Designing a minibinder against a RidA family protein

The target, a RidA family protein: MPPAHIVSHNPATVHPPAGGYSMGLELTQHRRLLFISGQVPERADGSVPEGFEAQCEQAWRNVREVLAAAGLGVAHLVKVTTFLTDRSQVVANRAIRRAMLGDHQPALTVVVVETVDSKWLLEIEAIAAE

The starting binder: GLTTAEVDRLFMEAYGKSLDEVQVELYAAKISITDQLEAIGNSDPALKRRLETAKSEIEQVLRLIAEFKANN

All structures and binding outcomes here are computed predictions, not experimental measurements.

Round 1. Q: The starting binder is the first baseline. Its Tyr27 rests against target Ala95 and Ile96, its Lys30 forms a salt bridge with target Glu57, and its Thr34 meets target Arg61. Is it correct that the Y27L/K30Y/T34Y variant outperforms the baseline in predicted binding? A: No, it underperforms badly and is discarded. No reliable binding arrangement emerges. Losing an aromatic ring and a charge pair while adding two bulky side chains may spoil the fit, but no single mutation can be blamed.

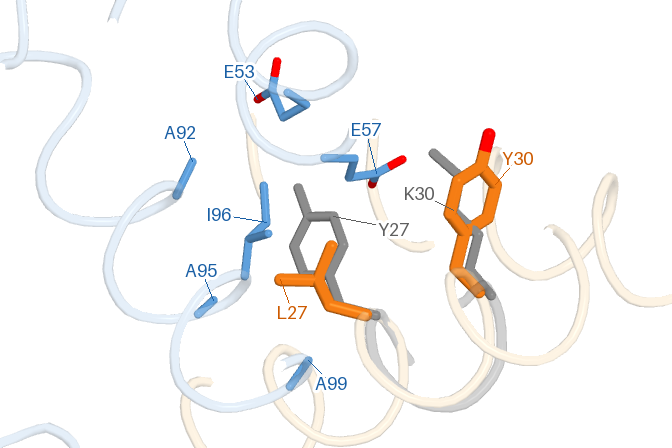
Y27L and K30Y are overlaid on the baseline's pose near target Glu57, Ala95 and Ile96, with old side chains gray, new ones orange and target residues blue. Only one of the repeated predictions is pictured each time, with dashes for its possible hydrogen bonds; the text counts only contacts that most of the models share.

Round 2. Q: Binder Asp20, in helix 2, only grazes target Arg94. Does D20Q do anything to binding at all? A: Not really; it is predicted to be neutral, and the baseline stays. Gln20 makes no lasting contact, while binder Glu21 gains a salt bridge with target Arg98. The original contact probably matters little, or the new pair offsets its loss.

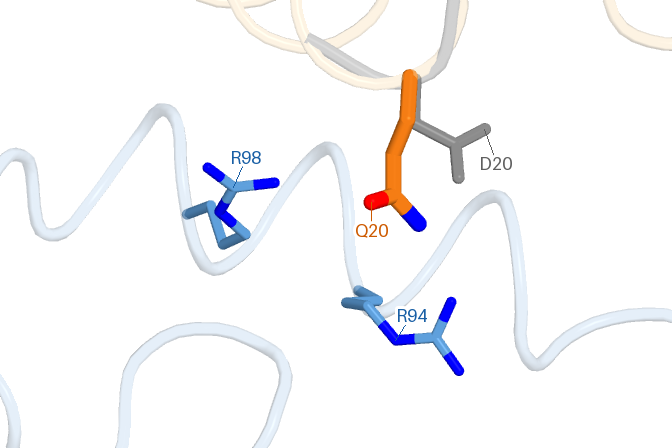
D20Q is shown with target Arg94 and Arg98.

Round 3. Q: Binder Glu38 forms a salt bridge with target Arg61, and binder Ala66, in helix 3, brushes target Glu53. Does E38S/A66H compromise recognition of the target? A: No, predicted recognition is essentially unaffected, and the baseline stands. Ser38 loses the bridge, and His66 remains at the fringe of Glu53. The bridge seems dispensable, perhaps because binder Asp35 also pairs with Arg61.

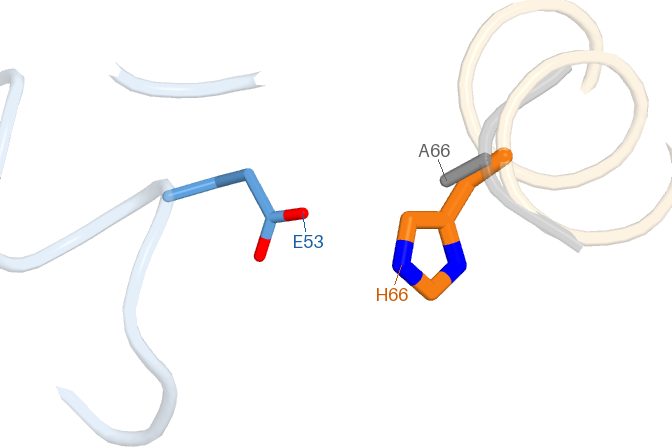
A66H is shown with target Glu53.

Round 4. Q: Binder Lys69, in helix 3, lies against target Val91. What does K69F do to the interaction? A: It tightens the modelled interaction, and the variant becomes the baseline. Phe69 sits against the same valine, and binder Asp20 gains a salt bridge with target Arg98. A broad, nonpolar ring probably covers valine's methyl groups better than a flexible chain ending in a charge.

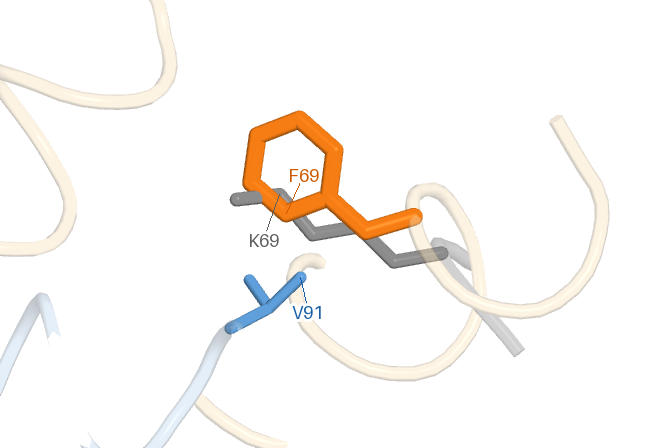
K69F is shown with target Val91.

Round 5. Q: Binder Thr4, in helix 1, has no regular target partner, while binder Lys30 pairs with target Glu57. Is it correct that T4K/K30H outperforms the baseline? A: Yes, it is predicted to bind better, and both mutations are kept. His30 hydrogen-bonds to Glu57, which now also contacts binder Ile31. The bridges from binder Asp20 and Glu38 to target Arg98 and Arg61 disappear. Lys4 stays out of contact, so the likelier cause is the shorter histidine allowing a closer fit around Glu57, though neither mutation is tested alone.

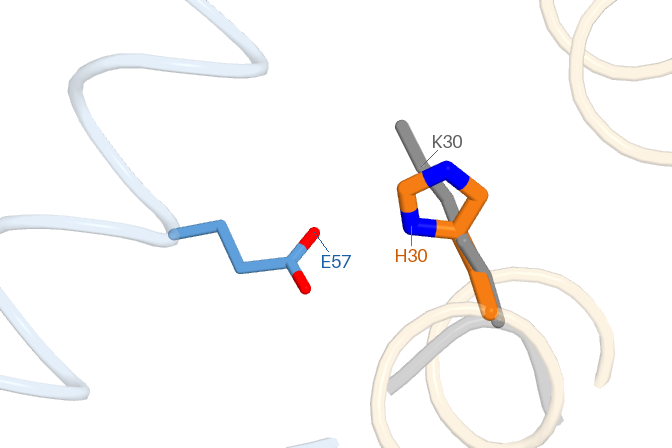
K30H is shown with target Glu57.

Round 6. Q: Binder Tyr27 covers target Ala95 and Ile96, and binder Asp35 bridges target Arg61 and Arg64. Does Y27A/D35E do anything to binding? A: Yes, it greatly weakens predicted binding and is dropped. Ala27 still meets both partners, but Glu35 pairs only with Arg64. Binder Ile31 loses its backbone hydrogen bond to Arg61 and its contact with target Ala99, and binder Thr34 parts from Arg61. Alanine may bury too little surface, and the longer acid may sit poorly between the arginines despite having the same charge.

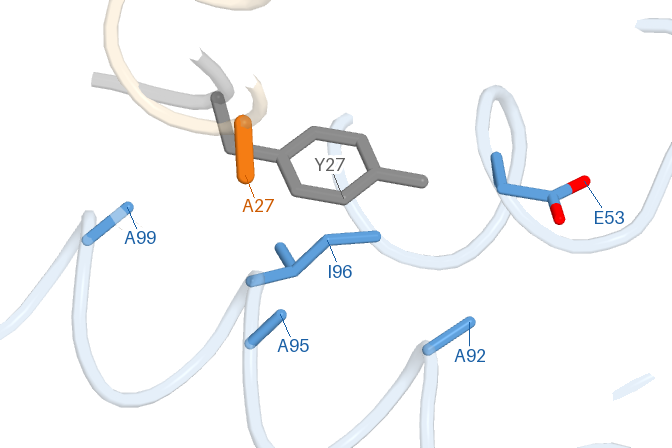
Y27A is shown with target Glu53, Ala92, Ala95, Ile96 and Ala99.

Round 7. Q: Binder Asp35 pairs with target Arg61 and Arg64, and binder Phe69 leans on target Val91. Does D35G/F69K compromise recognition? A: Yes, predicted recognition suffers severely, so the baseline stays. Gly35 holds neither arginine, and Lys69 only skims Val91. Binder Ile31 and Thr34 lose the same contacts as in round 6, which points to Asp35, replaced both times, as a support for this stretch. Glycine may also destabilize the helix, and undoing K69F probably adds to the cost.

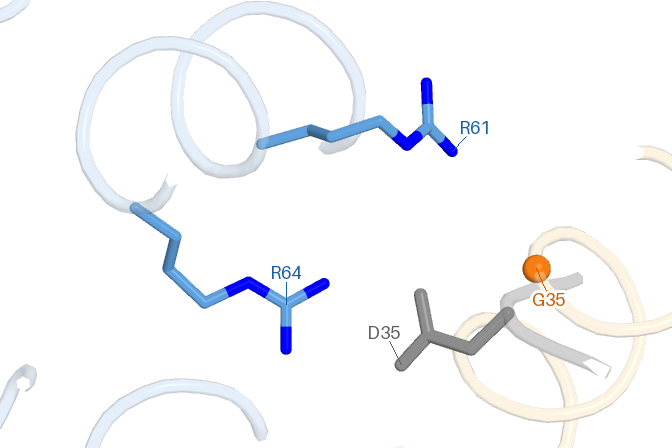
D35G is shown with target Arg61 and Arg64.

Round 8. Q: Binder Gln23 rests on target Ala95, and binder His30 hydrogen-bonds to target Glu57. What does Q23I/H30F do to the interaction? A: It loosens the computed interaction greatly and is rejected. Ile23 scarcely reaches Ala95, and Phe30 lies against Glu57 without a hydrogen bond. Binder Ile31 and Phe69 lose touch with target Glu57 and Val91, respectively, although binder Glu21 gains a bridge to target Arg98. A nonpolar ring probably suits the carboxylate poorly, and the shorter, branched isoleucine may contribute too.

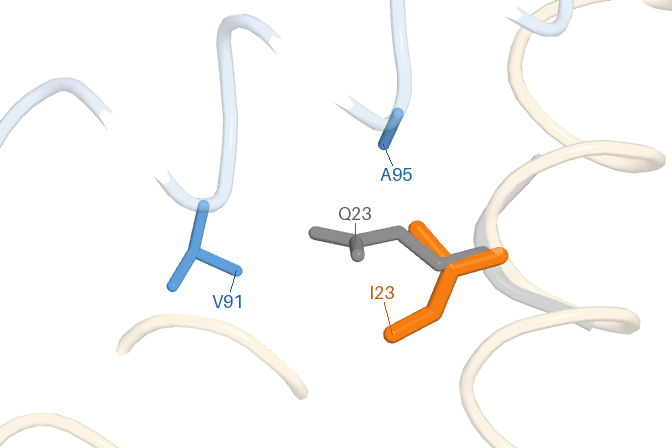
Q23I is shown with target Val91 and Ala95.

Round 9. Q: Binder Ser18 sits in a loop with no consistent target contact. Is it correct that S18T outperforms the baseline? A: No, predicted performance is on par, and the mutation is not kept. Thr18 finds no partner either, so exchanging one small hydroxyl side chain for another presumably leaves the interface alone.

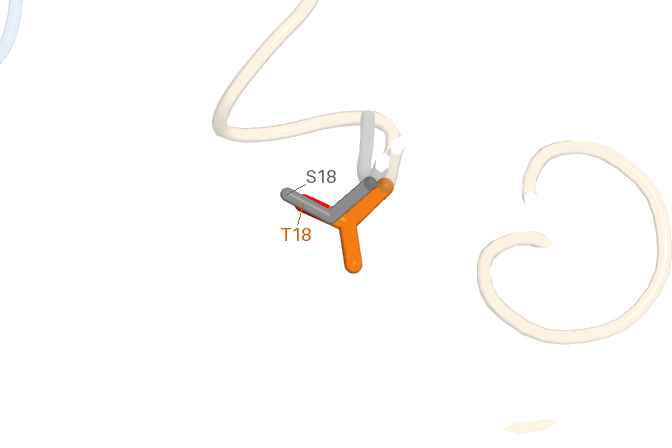
S18T is shown with no target residue near enough to draw.

Round 10. Q: Binder Glu21 lightly touches target Arg98, and binder Phe69 covers target Val91. Does E21Y/F69M affect binding at all? A: Yes, it weakens predicted binding, and the baseline remains. Tyr21 makes no stable contact and Met69 only brushes Val91, though binder Glu38 regains its bridge to target Arg61. Flexible methionine may cover the valine less well than a ring, but removing a negative charge near Arg98 could also matter.

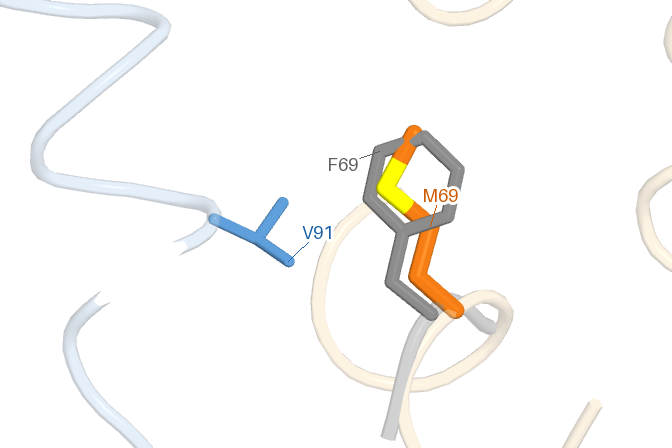
F69M is shown with target Val91.

Round 11. Q: Binder Val24 nestles among target Ala95, Arg98 and Ala99, while binder Tyr27 meets target Ala95 and Ile96. Does V24T/Y27P compromise recognition? A: Yes, predicted recognition is far poorer, and the variant is discarded. Its position on the target is uncertain. Proline lacks the backbone NH needed for helical hydrogen bonding and likely distorts helix 2, while threonine brings a hydroxyl to a largely nonpolar patch. Their effects cannot be separated.

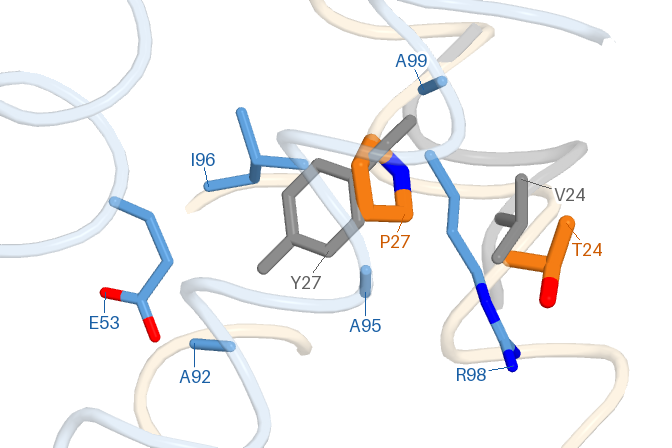
V24T/Y27P is shown with target residues including Ala95, Ile96, Arg98 and Ala99.

Round 12. Q: Binder Phe69 rests on target Val91. What does F69Y do to the interaction? A: Nothing notable; the predicted interaction holds, and the baseline keeps Phe69. Tyr69 lies against Val91 as well, suggesting that the ring supplies the useful contact and the hydroxyl is simply tolerated.

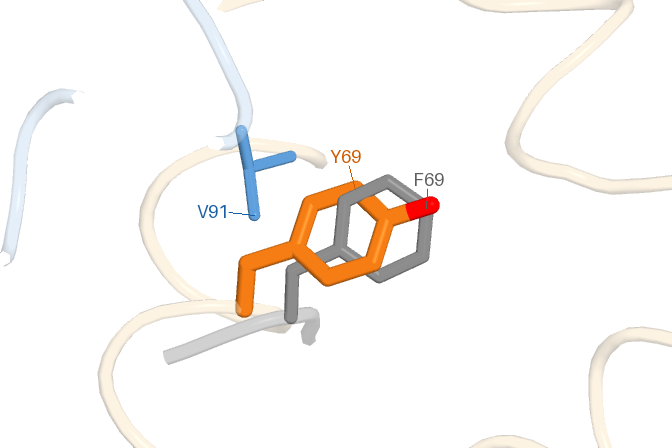
F69Y is shown with target Val91.

Round 13. Q: Binder Ile31 contacts target Glu57, Ala99 and Met100 and makes a backbone hydrogen bond to target Arg61; binder Phe69 meets target Val91. Is it correct that I31L/F69N outperforms the baseline? A: No, it is predicted to underperform and is set aside. Leu31 keeps the packing but loses the hydrogen bond, and Asn69 hardly reaches Val91. Binder Thr34 leaves Arg61, binder Glu38 pairs with it, and binder Tyr27 gains contact with target Glu53. Small, polar asparagine probably suits valine poorly, and leucine's different branching may shift the helix.

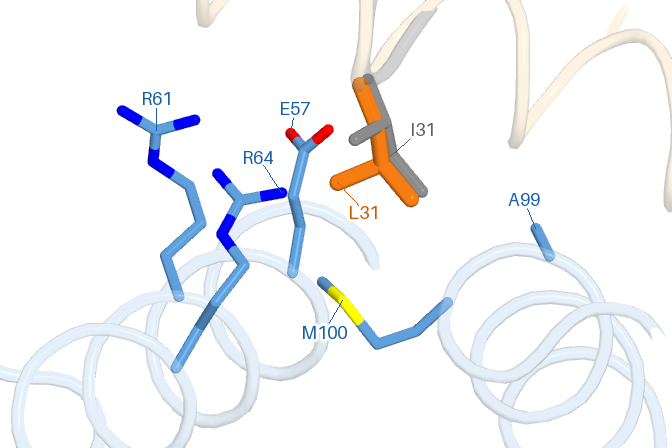
I31L is shown with target Glu57, Arg61, Arg64, Ala99 and Met100.

Round 14. Q: Binder Leu19 and Glu25, in helix 2, have no persistent target contacts, while binder Tyr27 lies on target Ala95 and Ile96. Does L19I/E25D/Y27F do anything to binding? A: Yes, it strengthens predicted binding, and all three mutations enter the baseline. Phe27 keeps both partners and adds target Glu53, while Ile19 and Asp25 remain unengaged. Shedding the hydroxyl may let the ring settle more snugly, although indirect effects of the other two mutations cannot be excluded.

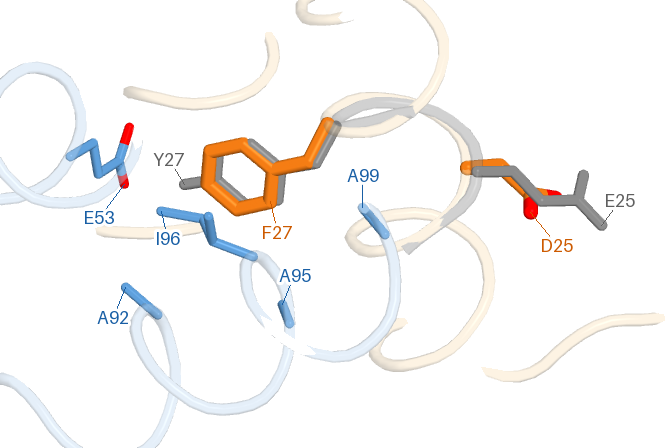
Y27F and E25D are shown with target Glu53, Ala92, Ala95, Ile96 and Ala99.

Round 15. Q: Binder Val24 fits against target Ala95, Arg98 and Ala99, and binder Asp35 bridges target Arg61 and Arg64. Does V24Y/D35L compromise recognition? A: Yes, predicted recognition falls sharply, and the baseline stands. The variant has no dependable bound structure from which to read contacts. Tyrosine is plausibly too large for valine's space, and leucine offers the arginines no opposite charge; either could be responsible.

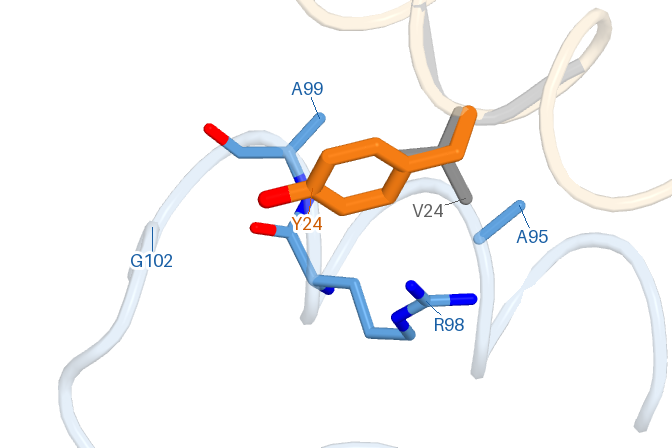
V24Y is overlaid on the baseline's pose near target Ala95, Arg98, Ala99 and Gly102.

Round 16. Q: Binder His30 hydrogen-bonds to target Glu57, binder Asp35 pairs with target Arg61 and Arg64, and binder Leu62, in helix 3, grazes target Glu53. What does H30R/D35S/L62A do to the interaction? A: It loosens the modelled interaction drastically and is not kept. The variant cannot be placed on the target with confidence. Serine cannot replace aspartate's salt bridges, arginine may be too long for histidine's place, and trimming Leu62 might weaken the binder's own packing, but their shares are unknown.

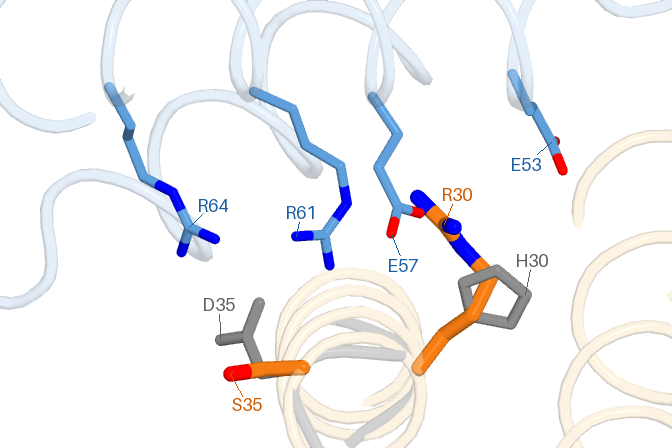
H30R and D35S are overlaid on the baseline's pose near target Glu53, Glu57, Arg61 and Arg64.

The best design comes from round 14, carries T4K/L19I/E25D/Y27F/K30H/K69F, and is predicted to bind far better than the start, with a confidently modelled interface. Its sequence is: GLTKAEVDRLFMEAYGKSIDEVQVDLFAAHISITDQLEAIGNSDPALKRRLETAKSEIEQVLRLIAEFFANN

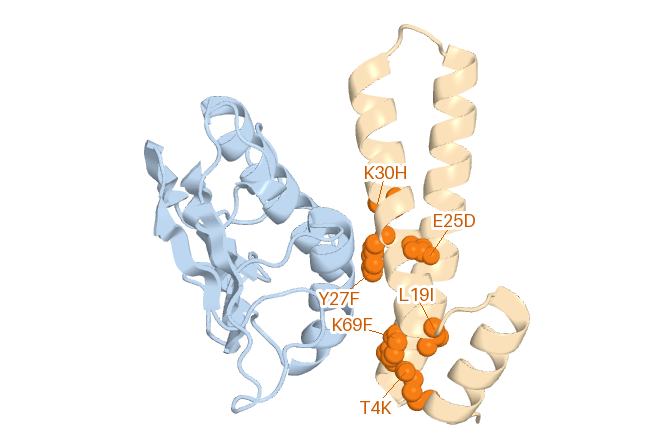
The final complex shows the target in pale blue and the binder in pale orange, with side chains that differ from the start as orange spheres.

The predictions favor a binder whose helix 2 lays nonpolar side chains across target Ala95, Ile96, Ala99 and Met100. Compact Val24 and Ala28, aromatic Phe27 and branched Ile31 supply them, with Gln23 alongside. On the polar side, the favored arrangement has binder His30 hydrogen-bonding to target Glu57, binder Thr34 against target Arg61, and the short acid of binder Asp35 bridging target Arg61 and Arg64. Binder Glu21 adds a salt bridge to target Arg98. From helix 3, position 69 does best with an aromatic ring, phenylalanine or tyrosine, against target Val91.

On the binder, the predictions argue against replacing Asp35, even with glutamate, and against a bulky or polar residue at 24, a nonaromatic one at 27 or 69, or a nonpolar ring at 30. Apart from position 69, these warnings rest on combined mutations and are correspondingly less certain. The changes tried at binder positions 18, 20, 38 and 66 make little predicted difference.